Tuning a minibinder against a DUF882 protein

The target was a DUF882 domain-containing protein from a marine sediment metagenome, possibly one domain of a longer chain. Its site was a mostly helical surface, with hydrophobic side chains in the middle and charged ones around the edge. The structures and binding effects described here all came from computation, with nothing measured in an experiment.

Target sequence: MTEEQYKGLSNFGWNERDIKGRLLRDQIDRISNHFIKRLDLAITDAKQYHGRREGQFIVYDFTLDRHNPDGYHPRGRAADGAFRGLGFLESYIIIDRWRLGGFGIYPHTQPDRIIHIDNRGSFRASRWVRTKTEYKYDPIFFYEQLVFNRLLSD

Starting 70-residue minibinder: REVTKKRFDSLKKILKTLKRYFKNTDDEEDRERIKNIMEFAVYEYTEKYGTSKEEIKRAEKMLAIFISEA

This is the structural model for those sequences.
């Protein structure tokens, strides 16, 4: 995306940093404009329905952490993060509205409630839970973790 | 049969919790989104675990009851 496109976002400031203090604007040449604009709309939704603080999206990573080189993070089409005041269910309801294809939850990171969002493939293309040791794609396990906010390993 | 009952009971708890969110929101668009999530959860259940027409029927009947109560 371009600098002008980034400045057009409502929920990412010019000096916005991720959880590790890295400037988001230093990655903008790698970030898909289509992906981040849809994420930005979802954040606006979260703030409108849950409050400005609670709907705030805390970025853990876009493109800088070590990822599968064929995955969506290196292509600028994915984000790891958390809505500040939302559980997994509230987060999923918001993200699902914006028809993003990949959604993963990481309950072992609680209390942080980290999620993965990407724009892969078709609507609801992939839903998963990352436990301490593995990725699980079992739909009942996903919805159980989504609804009950449980730590998997402890 | 025991594992199947356990999975169905989990689906029931999931739908009950989603129905609570459905009843507690004032926004019609949120109600429609929650209803759609409930429908998709049952769809995924029947695709992954629904090996018999009877099990699919039970899951869809339960969904219909929860939606009508909401």
């Amino acid at each position: 995306m371009t600098e002008e496109q980034y400045k057009g976002l409502s929920n990412f400031g010019w000096n916005e940093r991720d959880i590790k203090g890295r400037l988001l604007r230093d990655q903008i040449d790698r970030i898909s404009n289509h992906f981040i604009k849809r994420l930005d709309l979802a954040i606006t939704d979260a703030k409108q329905y849950h409050g400005r603080r609670e709907g705030q999206f805390i970025v853990y990573d876009f493109t800088l952490d070590r990822h599968n080189p064929d995955g969506y993070h290196p292509r600028g089409r994915a984000a790891d993060g958390a809505f500040r005041g939302l559980g997994f269910l509230e987060s999923y309801i918001i993200i699902d509205r914006w028809r993003l294809g990949g959604f993963g939850i990481y309950p072992h990171t609680q209390p942080d409630r980290i999620i993965h969002i990407d724009n892969r493939g078709s609507f609801r293309a992939s839903r998963w839970v990352r436990t301490k040791t593995e990725y699980k794609y079992d739909p009942i396990f996903f919805y159980e973790q989504l609804v009950f906010n449980r730590l998997l390993s402890d | 049969r025991e594992v199947t009952k356990k999975r169905f009971d989990s689906l029931k708890k999931i739908l009950k919790t989603l129905k609570r969110y459905f009843k507690n929101t004032d926004d019609e668009e949120d109600r429609e989104r929650i209803k759609n999530i409930m429908e998709f959860a049952v769809y995924e259940y029947t695709e992954k675990y629904g090996t018999s027409k009877e099990e699919i029927k039970r899951a869809e009947k339960m969904l219909a009851i929860f939606i009508s109560e909401a």

The binder's first helix lay against target L89, I140, Y143, E144 and V147. Its second ran past target Y92, I93, R97 and R124 toward D138 and P139. Every replacement below was in the binder, and each mutant was built on the best design so far.

The first mutant was K13Y/E29V. Binder K13 had only grazed target F148, while E29 formed a salt bridge with target R97. Compared with the starting design, the pair produced looser predicted binding. No reliable pose emerged, so the cause was unclear.

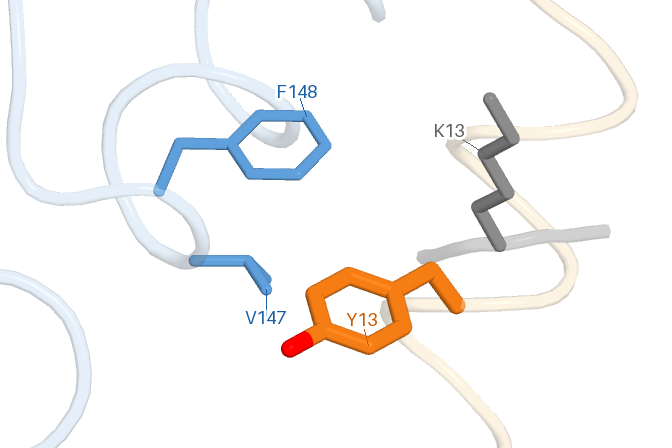
K13Y near target V147 and F148, with the old side chain in gray, the new one in orange and target residues in blue. Each close-up shows one of several predicted models, with close polar atoms joined by dashes; a bond that most other predictions lack is treated as absent in the text.

I14L/F40L changed an isoleucine resting on target I140, Y143 and E144, and a phenylalanine lying against target R124. All told, this mutant was expected to bind more weakly. It could not be placed with confidence. Leucine branches differently from isoleucine and lacks phenylalanine's flat ring, so either replacement might have spoiled the fit.

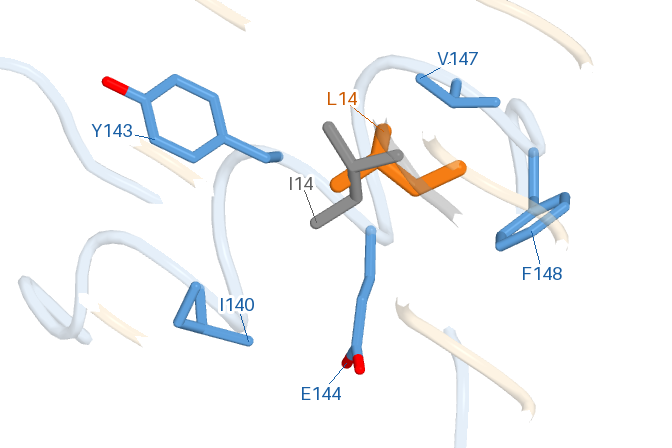
I14L with target I140, Y143, E144, V147 and F148.

F40D/K48V replaced the same phenylalanine, along with a lysine touching target P139. According to the prediction, it bound about as well as the starting design and was not kept. D40 formed a salt bridge with R124, and V48 still touched P139. However, D40 sat near the like charge of target D96, and hydrogen bonds from binder D27 and N36 disappeared, so gains and losses may have cancelled.

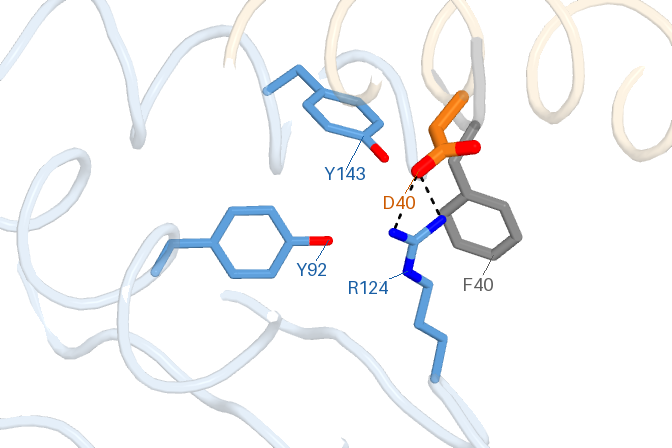
F40D with target Y92, R124 and Y143.

K13E/I37L altered the lysine near target F148 and an isoleucine nestled against target Y92 and I93. The pair was predicted to reduce affinity. Without a dependable pose, I could not separate the reversed charge at 13 from the altered shape at 37.

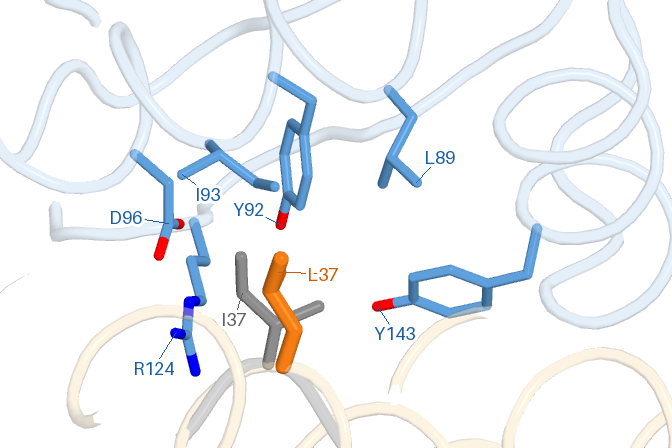
I37L, laid onto the earlier design's pose, with target L89, Y92, I93, D96, R124 and Y143.

I14Q/D27N returned to the isoleucine on target I140, Y143 and E144, and changed a loop aspartate hydrogen-bonded to target Y49. Modelled binding was looser than for the starting design, and the pose was uncertain. A polar amide may have suited the greasy surroundings of position 14 poorly, though D27N could also have contributed.

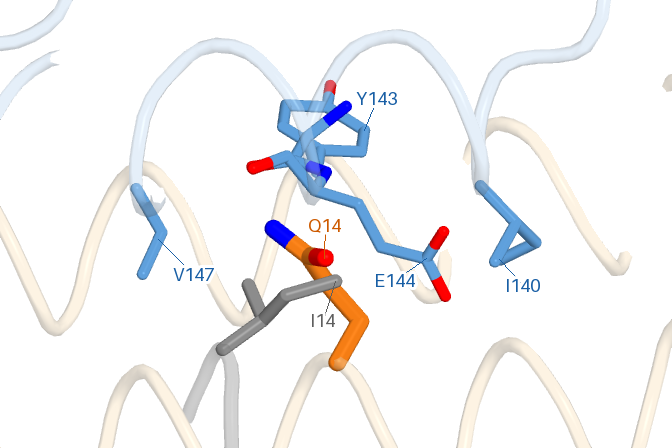
I14Q with target I140, Y143, E144 and V147.

In Y21N/K48I, the outgoing tyrosine had leaned on target L89 and E90, and the lysine on target P139. Overall, the mutant was computed to bind more weakly. No trustworthy pose came back. Since position 48 had accepted valine in an earlier pair, losing the tyrosine ring seemed the likelier cause.

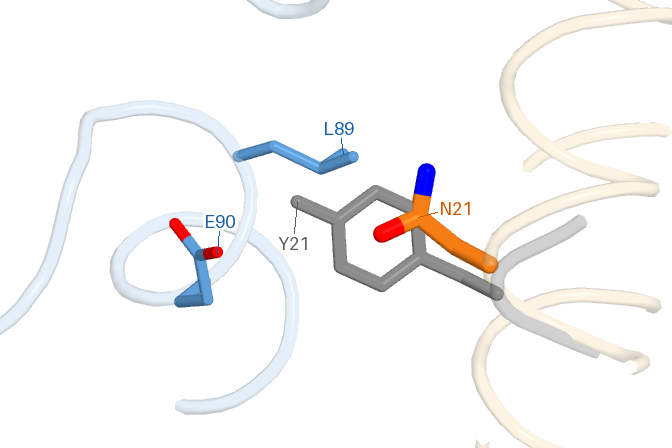
Y21N with target L89 and E90.

L18V/Y45R replaced a leucine touching target L89 and a tyrosine touching target I140. The prediction put its binding below the starting design's, with no settled pose. A shorter side chain at 18 and a charged one at 45 could each have covered these hydrophobic residues less well.

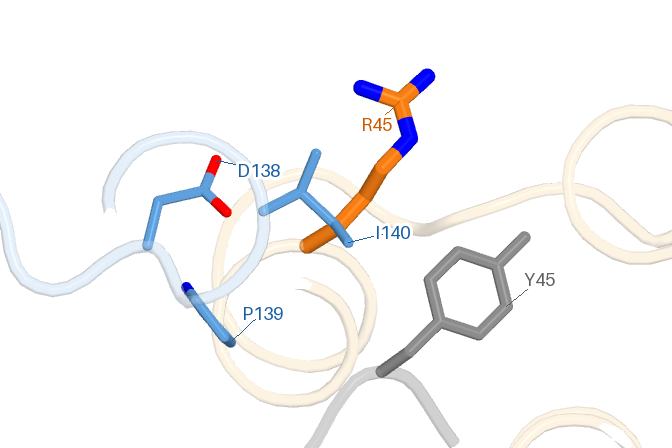
Y45R, laid onto the earlier design's pose, with target D138, P139 and I140.

S10Q/I14Y changed a serine hydrogen-bonded to target E144 and the isoleucine one turn along, which also touched I140 and Y143. These replacements were expected to lower affinity. The pose was again unreliable. Tyrosine may have been too bulky at 14, although that position was never changed alone.

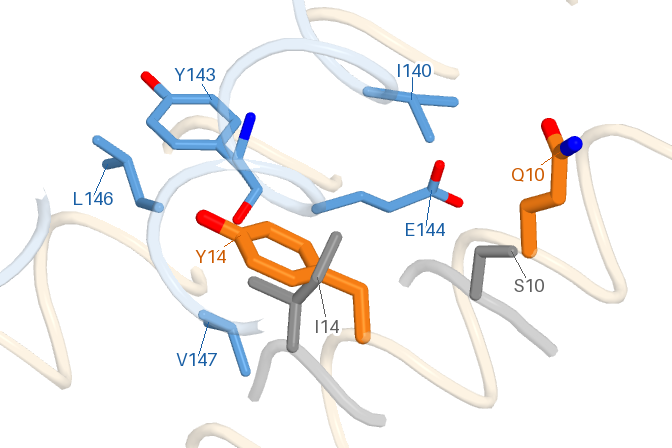
I14Y and S10Q with target I140, Y143, E144, L146 and V147.

E29S/E44D shortened two glutamates. E29 had paired with target R97, while E44 touched target P139 and hydrogen-bonded to Y143. Against the starting design, the pair produced tighter predicted binding and became the best design so far. S29 had no lasting contact, but D44 kept the hydrogen bond, packed against Y143 and gained a salt bridge with target R124. The shorter acid probably sat better between those two, though the replacements were not tested separately. Binder D30 also took over from D27 in hydrogen-bonding to target Y49.

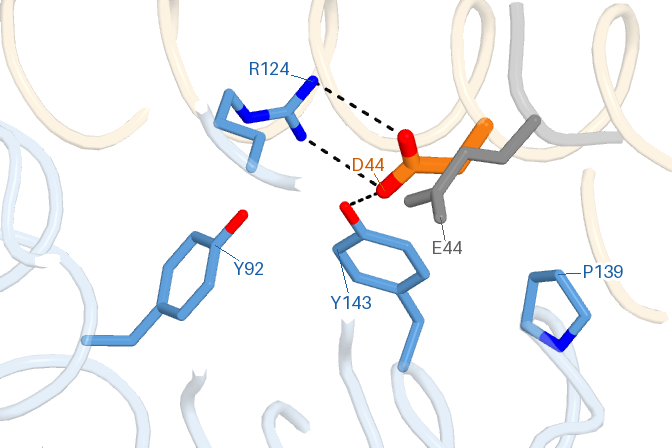
E44D with target Y92, R124, P139 and Y143.

S10R replaced only the serine hydrogen-bonded to target E144. All told, this mutant was predicted to bind more strongly, and it was carried forward. R10 formed a salt bridge with E144 and lay against both it and I140. Arginine probably suited this edge because its long stem could cover a hydrophobic neighbor while its tip met the acid.

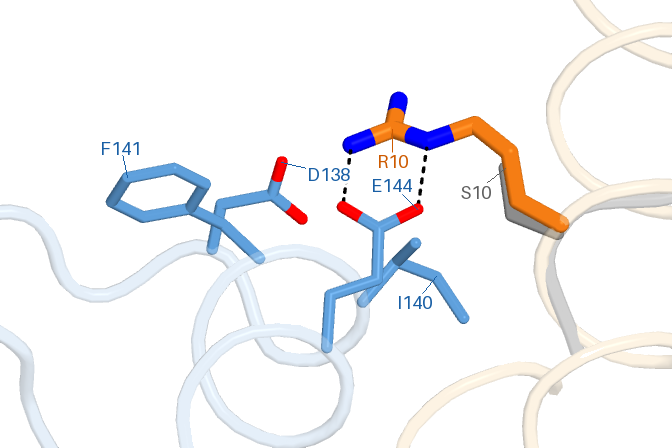
S10R with target D138, I140, F141 and E144.

R33Q was also a single replacement. By then, binder R33 touched target I93 and formed a salt bridge with D96, but sat near the positive R97 and R99. According to the prediction, the mutant bound much like the best design so far, which stayed unchanged. Q33 kept the I93 contact and hydrogen-bonded to D96. Relief from repulsion may have balanced the lost salt bridge.

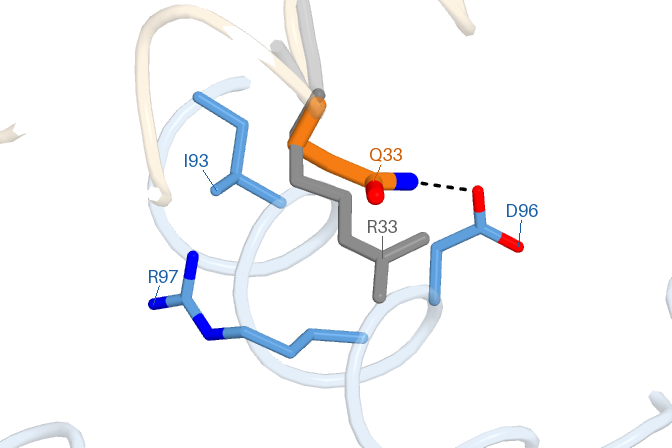
R33Q with target I93, D96 and R97.

D30N/F40D changed an aspartate that hydrogen-bonded to target Y49 and paired with R97, and the phenylalanine then resting on target F123 and R124. The combination was predicted to enhance affinity, and both replacements were kept. N30 touched target I93, while D40 packed against R124 and formed a salt bridge with it, despite nearby D96. A second acid beside R124 plausibly helped, but F40D had brought no net gain alongside K48V, so its partner or the newer background may have mattered.

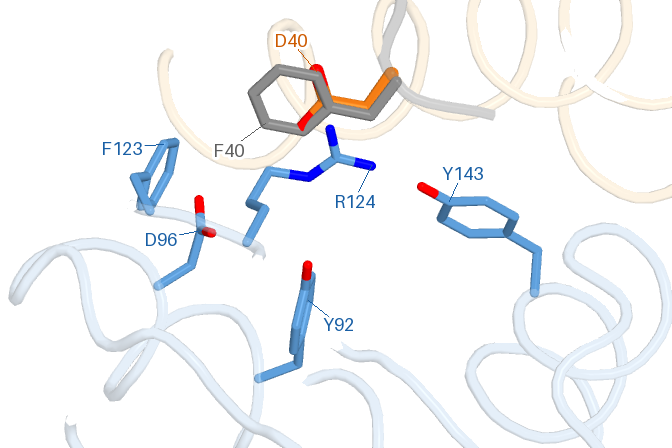
F40D with target Y92, D96, F123, R124 and Y143.

R1S/R33Q/I34L replaced a terminal arginine with no stable target contact, an arginine now lying on target I93 and R97, and an isoleucine on I93. Together they produced tighter modelled binding, making this the best design so far. S1 stayed out of contact, Q33 added a hydrogen bond to target D96, and L34 reached target L89 as well as I93. The backbone of binder S29 also hydrogen-bonded to R97. Since R33Q alone had been neutral earlier, leucine's wider reach was an appealing explanation, though it was not isolated.

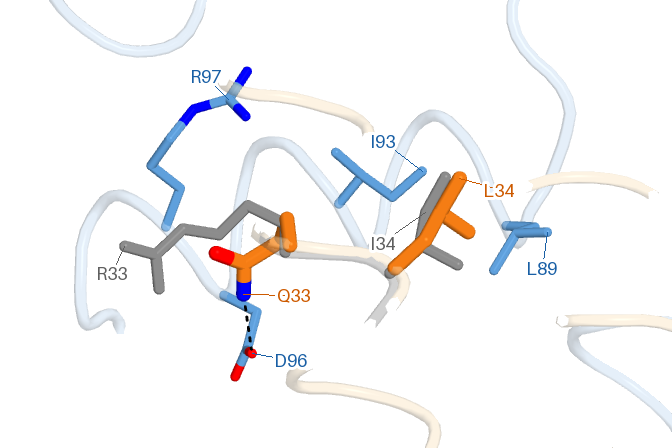
R33Q and I34L with target L89, I93, D96 and R97.

L11M/L18V changed two leucines, the first on target I140 and the second on target L89 and V147. On balance, the mutant was expected to bind more weakly and was dropped. M11 still touched I140, but V18 lost L89. Binder I14, Y21 and I37 also lost contacts. Valine was probably too short to span the patch, consistent with the earlier mutant containing L18V.

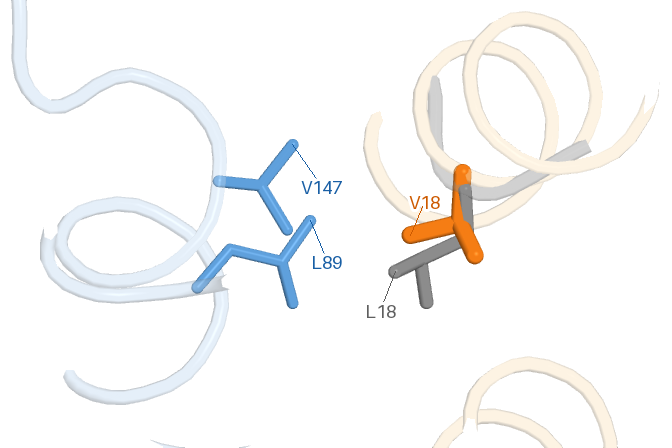
L18V with target L89 and V147.

I37L/D40S/K48M altered the isoleucine on target Y92, I93 and Y143, the aspartate paired with R124, and the lysine on P139. By the prediction, it bound worse than the best design so far. L37 traded I93 for target L146, S40 gave up the salt bridge and only brushed Y143, and M48 stayed on P139. Binder L18 lost L89, and Q33 lost its hydrogen bond to D96. The changes at 37 and 40 seemed the likelier causes.

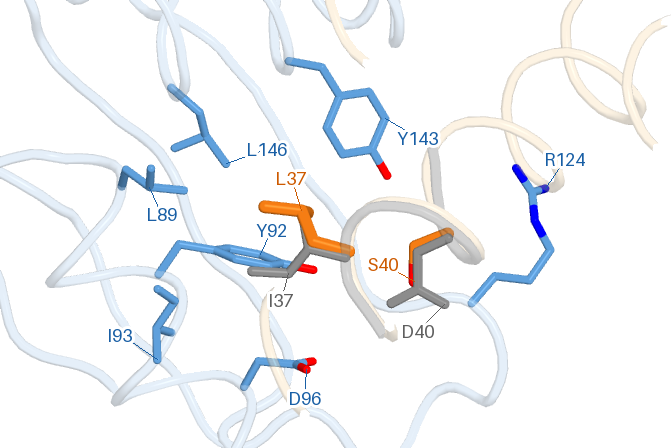
I37L and D40S with target L89, Y92, I93, D96, R124, Y143 and L146.

R10Q/Y21A/L34K replaced the arginine on target I140 and E144, the tyrosine that touched target L89 and hydrogen-bonded to the V147 backbone, and the leucine on L89 and I93. It was predicted to reduce affinity sharply, and no credible pose was found. Removing a salt bridge and a ring while putting a charge against hydrophobic residues probably undermined several parts of the interface at once.

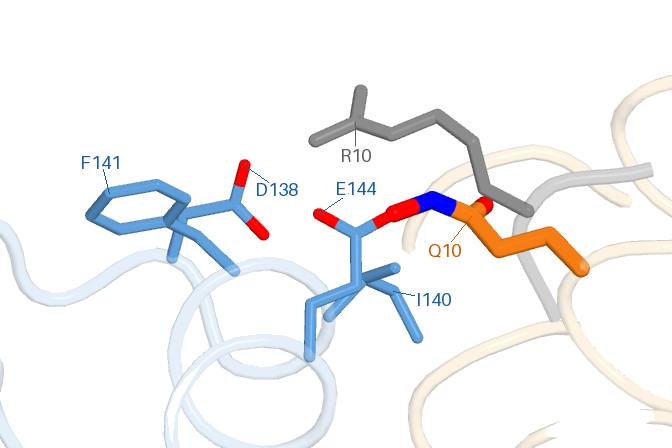
R10Q with target D138, I140, F141 and E144.

The best design overall carried R1S/S10R/E29S/D30N/R33Q/I34L/F40D/E44D. It was predicted to bind far better than the start, with a confidently modelled interface.

Final sequence: SEVTKKRFDRLKKILKTLKRYFKNTDDESNREQLKNIMEDAVYDYTEKYGTSKEEIKRAEKMLAIFISEA

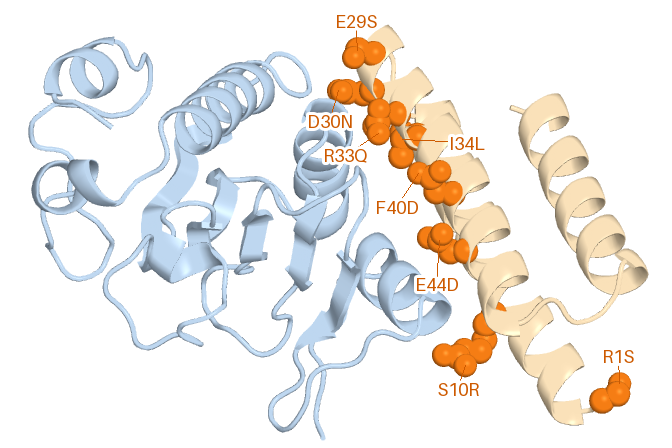
The whole final complex, with the target in pale blue, the binder in pale orange and side chains that differ from the start as orange spheres.

For this target, the predictions favored a closely fitted hydrophobic center. Binder I14 rested on target I140, Y143 and E144, while L18, Y21, L34 and I37 together covered target L89, Y92, I93 and V147. Binder L11, Y45 and Y49 closed around target I140, with binder Y49 also hydrogen-bonding to target D138.

Around that center, they favored arginine at binder position 10 for target E144, aspartates at 40 and 44 for target R124, and neutral polar side chains at 29, 30 and 33 near target D96 and R97. Only the gain from S10R was shown in isolation.

The predictions argued against shrinking 18 or 21, putting a charge at 34 or 45, or replacing the isoleucines at 14 and 37, even with leucine. Those cautions came from combined replacements, many without a reliable pose, so they are best read as tendencies.